Designing a minibinder against thiamine-phosphate synthase

The target is bacterial thiamine-phosphate synthase, an enzyme of vitamin B1 biosynthesis. Its site offers strands for backbone pairing, flanked by helices with hydrophobic faces and a few charged residues.

Target sequence: MLRTGREKECATREFVEFGRAIMAVLKPTAIPLLINDRIDVALAVGADGVHIGQSDMPYVDARRLLGPDAIIGLSVESEAHALEAEGLDIDYLGLSPVFVTPTKSELKQQLGLEGVGKIRQISRHRLVAIGGLHSGNIPSVLKAGADGVAVVSAICSAVDPLQAARQLSKLHIV

The 82-residue binder meets this site with two strands and two helices.

Starting sequence: MRVHIMLMLRLESSEENKIAILDLDFDPENVDKLDEVIEEAGEVLREVIKEFGAEENEELVEEVIEAFREFAEFLKERVKKR

Predicted starting complex, target first:
Amino acid sequence: MLRTGREKECATREFVEFGRAIMAVLKPTAIPLLINDRIDVALAVGADGVHIGQSDMPYVDARRLLGPDAIIGLSVESEAHALEAEGLDIDYLGLSPVFVTPTKSELKQQLGLEGVGKIRQISRHRLVAIGGLHSGNIPSVLKAGADGVAVVSAICSAVDPLQAARQLSKLHIV
Amino acid sequence: MRVHIMLMLRLESSEENKIAILDLDFDPENVDKLDEVIEEAGEVLREVIKEFGAEENEELVEEVIEAFREFAEFLKERVKKR
Repeated sequence: MLRTGREKECATREFVEFGRAIMAVLKPTAIPLLINDRIDVALAVGADGVHIGQSDMPYVDARRLLGPDAIIGLSVESEAHALEAEGLDIDYLGLSPVFVTPTKSELKQQLGLEGVGKIRQISRHRLVAIGGLHSGNIPSVLKAGADGVAVVSAICSAVDPLQAARQLSKLHIV
Repeated sequence: MRVHIMLMLRLESSEENKIAILDLDFDPENVDKLDEVIEEAGEVLREVIKEFGAEENEELVEEVIEAFREFAEFLKERVKKR
């Protein structure tokens, strides 16, 4: 079993510190805070829920740890994933990616507008479109059946100097 | 180190309620462009509520952006004190 935990362990303390800081800022607004991936951080900071993907903690375990009232969003990448999720008590499906971005060289299968529409016909859950969204394509995504959209605001990563051009283009980063 | 959080906005509309998620993936040690990112996020959210026909949620969007400005000041002060 190999995990690159050294940097994650240091980052975990700081993630909790920052999560608590933003929770304090958000409390007067009643805006839910979700933590991506990290169930442990969500629990430590008292976040309102999590967003998890297909390779993250399984839903059953996330629900057991977080309790019945937590918000859980689940990313799905295909109709098959969406169908499997129909039995789950989640707050939304994240349809990911609806569109691929120019910076991803190895193509994930994008769902596209057709995929959104097909999942709309299958799923009883709220559908949030994720990936490659901007003002030009959001109306089409809503027309295809999405109940919402995720918009990504990325801050320049000091670790990756090749990311500077993305910041200038206002691309959504997934 | 990267912090990845999501702010979930439940937007009320006369037709159907909608969801907007502000998906933020950032490095808290790199705060040089944080103000610009926050204002850009605000502009995007304002466009989103227009596309949803949910302009009655303008105050919610402004509350989110102001909260993010407050958090940004916390981050900037933390970096200075290092």

All structures and binding effects here are computed, and only experiments could confirm them. Each mutant is made from, and compared with, the best design so far. Residues belong to the binder unless marked as the target's.

1. K76R is predicted to boost binding and is carried forward. Neither side chain at this second-helix position holds a target contact, so there is no direct explanation. Elsewhere, E47 gains a hydrogen bond to target S135, and A67 settles against target V25.

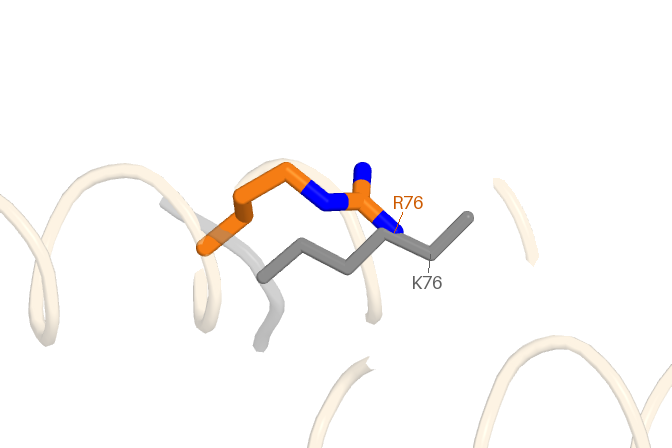
K76R, with the old side chain gray and the new one orange; target residues, blue in other close-ups, are too distant to appear. Each close-up shows one of several predicted models, with close polar atoms joined by dashes; the discussion ignores those that don't recur across predictions.

2. I19Q is predicted to be harmful. On the second strand, isoleucine lies against target R126 and V128. Glutamine keeps the backbone pairing and hydrogen-bonds to that arginine but loses the valine, suggesting that nonpolar packing is worth more here than an added polar bond.

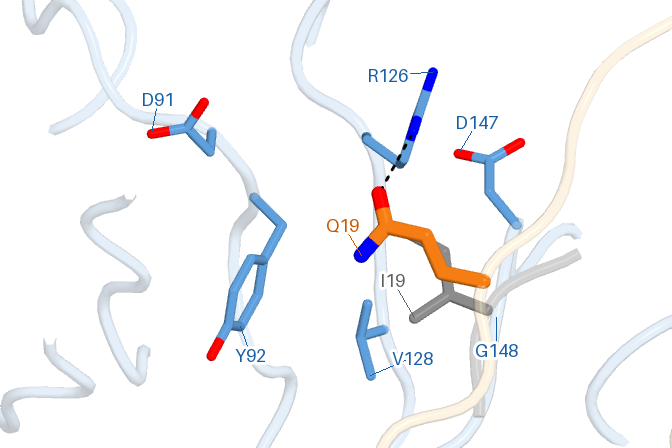
I19Q with target Y92, R126, V128 and D147.

3. With L9G+F26Y, predicted affinity is much lower. Glycine gives up a glancing contact with target I31, while the ring at 26 goes from grazing target I22 to grazing target F18 and C156. These small changes explain little; glycine may destabilize the first strand, but neither replacement is tested alone.

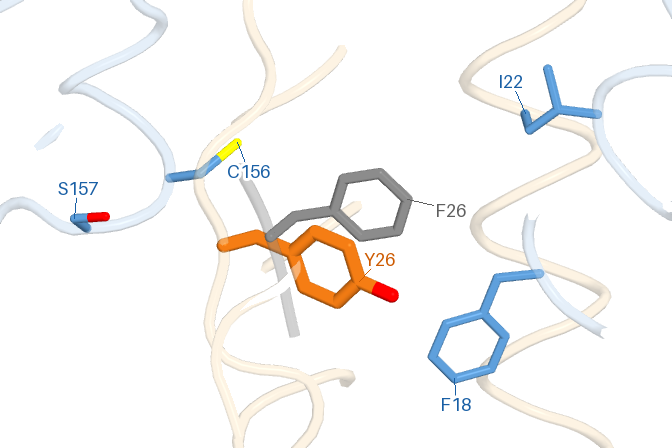
F26Y with target F18, I22, C156 and S157.

4. E63K is predicted to be harmless but brings no gain, and is not kept. Lysine on the second helix rests against target T29, which glutamate only brushes. This position seems to tolerate either charge.

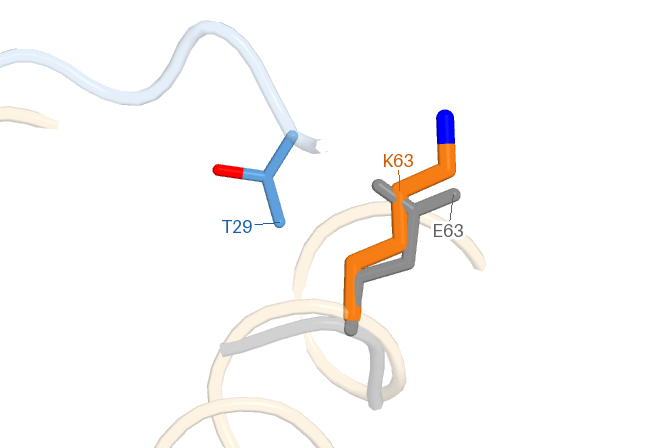
E63K beside target T29.

5. M6V+E70M is predicted to diminish binding sharply. Valine preserves the first strand's backbone bond to target L34 and packs there, but lacks methionine's reach to target N36 and H51. Position 70 touches target V25 either way. The lost reach is a plausible cause, though not an isolated one.

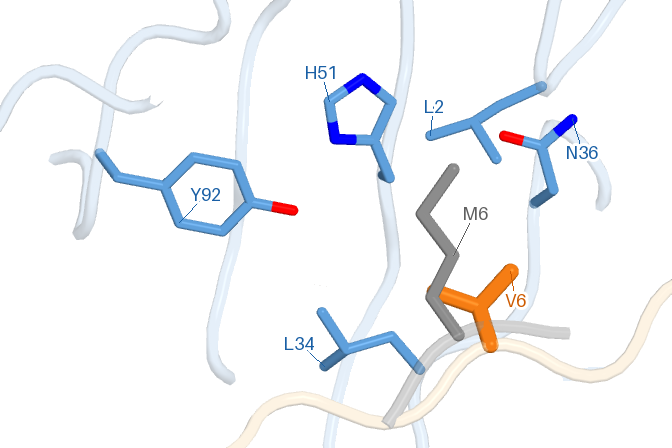
M6V with target L34, N36, H51 and Y92.

6. L75K lowers predicted affinity. Leucine on the second helix sits against target F18, whereas lysine finds no lasting partner, and nearby R78 loses its salt bridge to target E14. A charged group is probably poor cover for this aromatic patch.

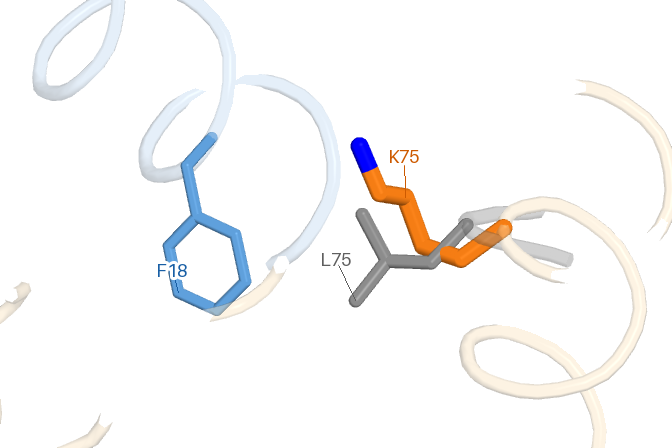
L75K beside target F18.

7. N17D leaves predicted affinity about the same and is not retained. Both versions of this loop residue hydrogen-bond to target R126 through the backbone, which may be why the side chain matters little.

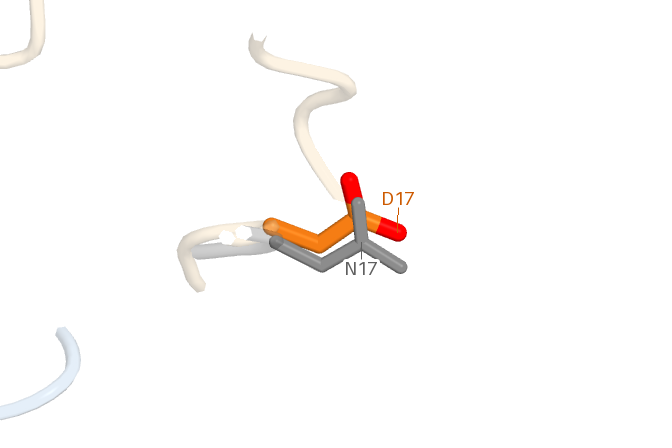
N17D, with no target residue near enough to draw.

8. F74D is predicted to diminish binding. The ring on the second helix covers target A21, while aspartate only skims target V25. F71 also loses target F18, and R78 its bridge to target E14, so a small acidic residue seems to loosen the surrounding patch.

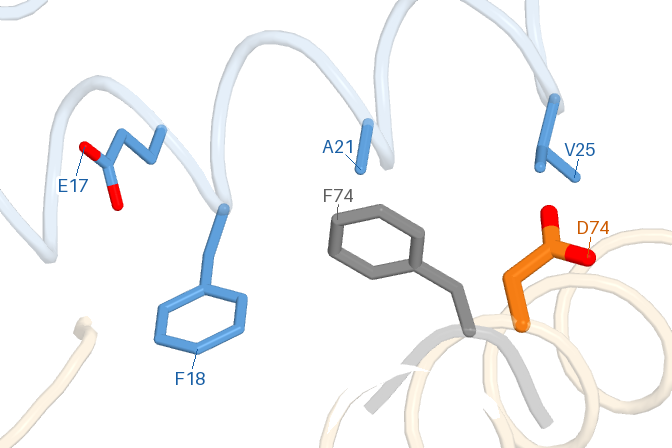
F74D with target E17, F18, A21 and V25.

9. For F71M, predicted affinity is lower. Phenylalanine spans F18, A21 and I22 on the target helix, and methionine retains only the last. Hydrophobicity alone appears insufficient here without the breadth of a ring.

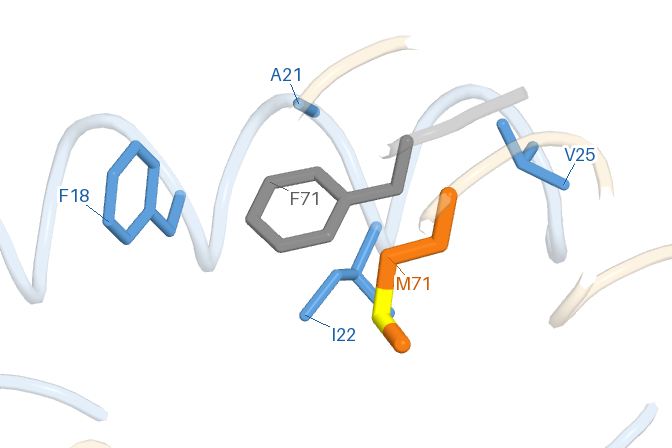
F71M with target F18, A21, I22 and V25.

10. D25L+F71I is predicted to be very harmful. Position 25 on the second strand, previously without a stable contact, gains a backbone bond to target I155. Isoleucine at 71 touches target I22 and V25 but, like methionine, abandons target F18 and A21. That fits a need for the ring, although the two effects are not separated.

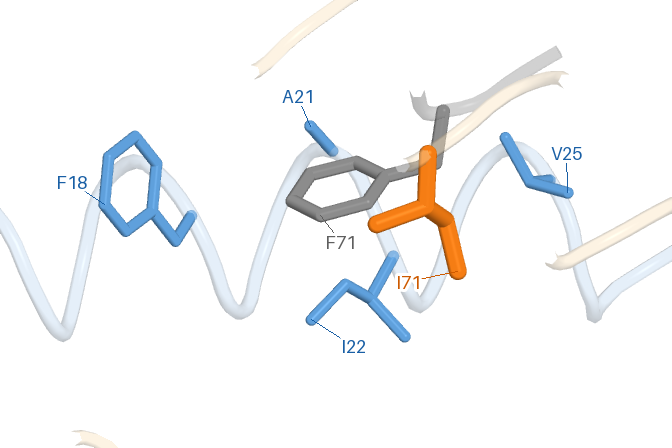
F71I with target F18, A21, I22 and V25.

11. A67L+F71M gives a much lower predicted affinity. Methionine again holds only target I22, and leucine meets target V25 just as alanine does. Since the drop exceeds that of F71M alone, extra bulk at 67 probably crowds the helix in this combination; V64 also loses target I31.

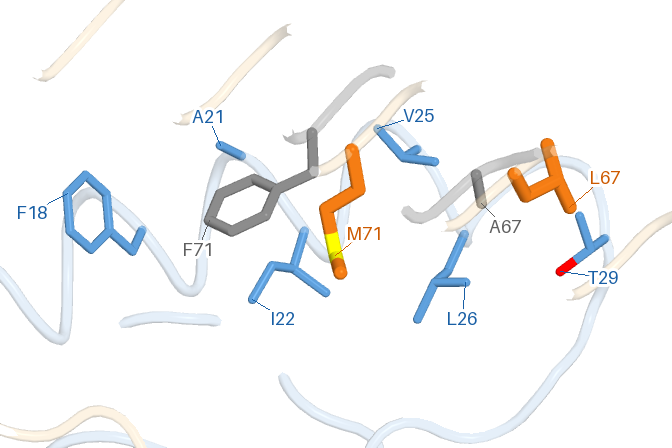
A67L+F71M with target F18, I22, V25 and L26.

12. L22F+K33R is predicted to diminish binding greatly. Position 22 on the second strand loses its faint contact with target V151, and position 33 on the first helix shifts from brushing target I155 to brushing target P161 and L162. Such marginal contacts do not explain the loss.

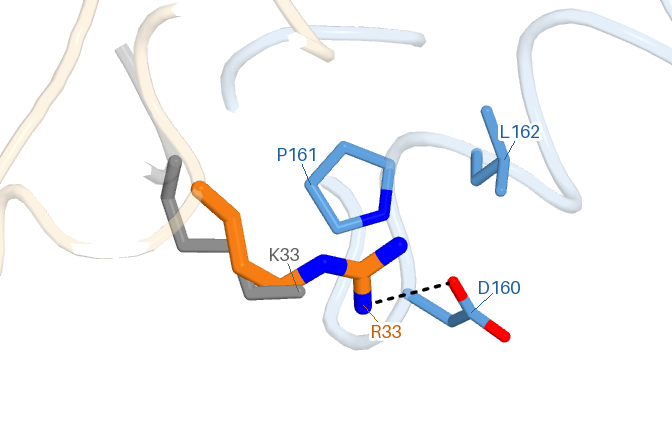
K33R with target D160, P161 and L162.

13. V3P+E70L is predicted to be harmful. Proline keeps valine's contact with target F15 and adds target C10, while leucine at 70 stays on target V25. However, M1 lets go of target A11, E14 and F18. Proline may distort the start of the first strand, but its share is uncertain.

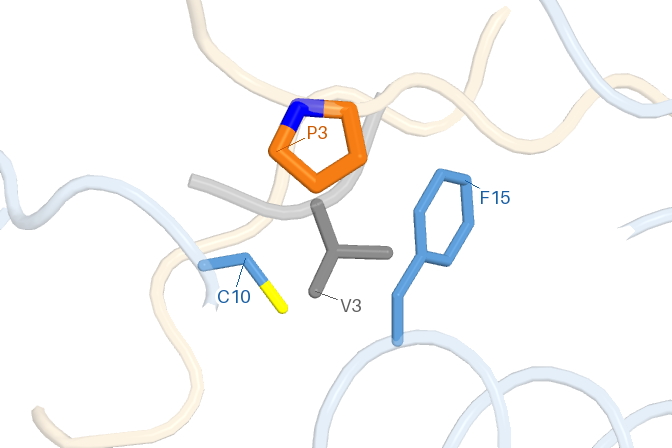
V3P, with the old binder laid onto the new pose, beside target C10 and F15.

14. Predicted affinity is far lower for L9W+R78M. Tryptophan makes fuller contact with target I31 than leucine does. Methionine at 78 still touches target F18 but cannot form arginine's salt bridges to target E14 and E17. Lost charge pairing, added bulk on the first strand, or both could be responsible.

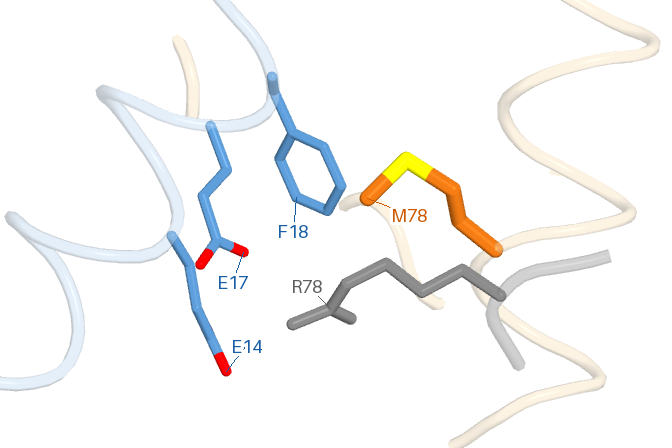
R78M with target E14, E17 and F18.

15. H4R+K18R is predicted to be helpful, and both replacements join K76R in the best design so far. R4 stays against target N36 without histidine's hydrogen bonds. On the second strand, R18 trades lysine's contact with target D147 for packing on target L142 and a hydrogen bond to the backbone of target A146. Arginine's reach and multiple donors may help there, though neither replacement can be credited alone.

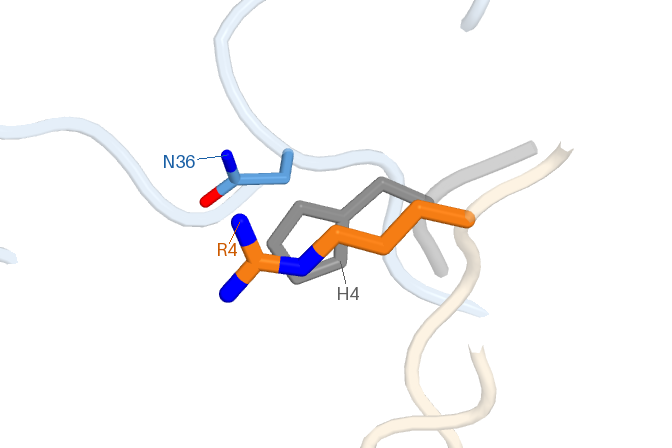
H4R beside target N36.

16. M1Y+R18W is predicted to be strongly harmful. Tyrosine loses the terminal methionine's contacts with target C10 and E14. Tryptophan lies against target L142 and D147 but drops the hydrogen bond to target A146. Either loss could contribute.

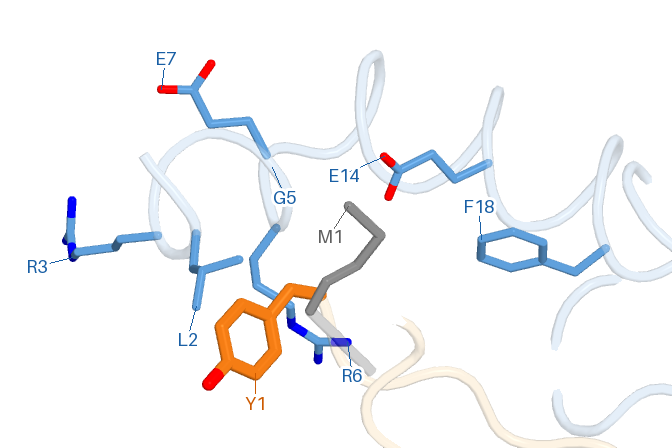
M1Y with target residues including E7, E14 and F18.

17. R2I+D25L is predicted to be harmless, with no clear benefit, and is set aside. Isoleucine in the opening loop gives up arginine's backbone bonds to target K8 and C10. Leucine at 25 keeps the backbone bond to target S153 and adds packing on target A154. The changes may offset each other, or both may be minor.

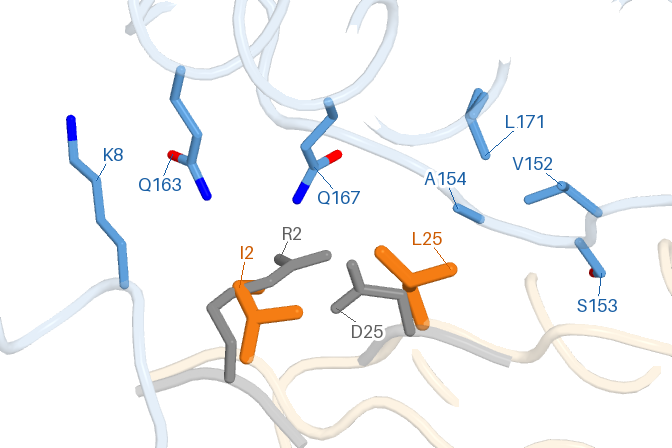
R2I+D25L with target K8, S153, A154, Q163 and Q167.

18. M8E is predicted to diminish binding. Glutamate on the first strand retains methionine's contacts with target P32, L34 and I71, and even adds a salt bridge to target R126. Burying a charge beside nonpolar residues probably costs more than the bridge returns.

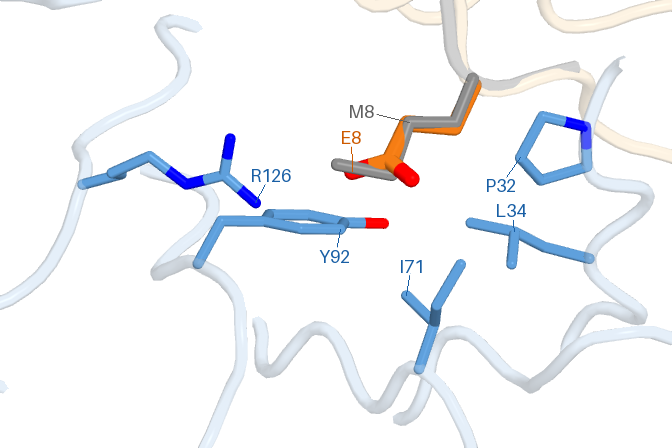
M8E with target P32, L34, I71 and R126.

The best design overall is H4R+K18R+K76R, with higher predicted affinity than the start and a confidently modelled interface.

Final sequence: MRVRIMLMLRLESSEENRIAILDLDFDPENVDKLDEVIEEAGEVLREVIKEFGAEENEELVEEVIEAFREFAEFLRERVKKR

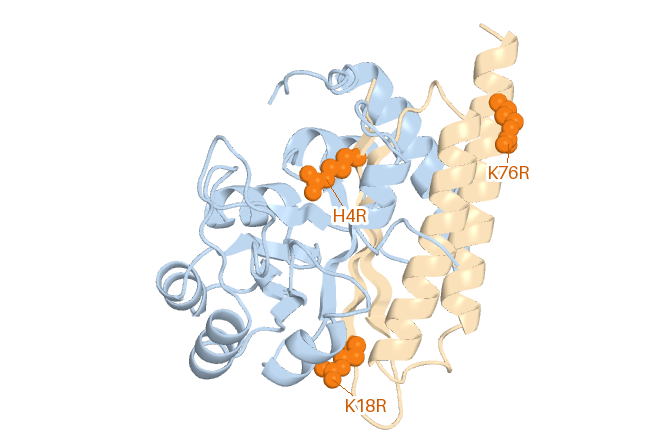
The final complex, with the target pale blue, the binder pale orange and the side chains of H4R+K18R+K76R as orange spheres.

The predictions favor a binder whose two strands pair with the target's backbone, through M6 and M8 on one and I19, I21, D23 and D25 on the other. They prefer nonpolar side chains at 8 and 19, and possibly a long one at 6. Against the target helix bearing F18, A21 and I22, they favor aromatic rings at 71 and 74 and leucine at 75. Arginine is favored at 76 and, on the evidence of paired replacements only, at 4, 18 and 78, the last facing target E14 and E17. Positions 17 and 63 tolerate the charge changes tried. The predictions argue against removing the helix's rings or putting polar groups into hydrophobic contacts, even where a new hydrogen bond or salt bridge would form.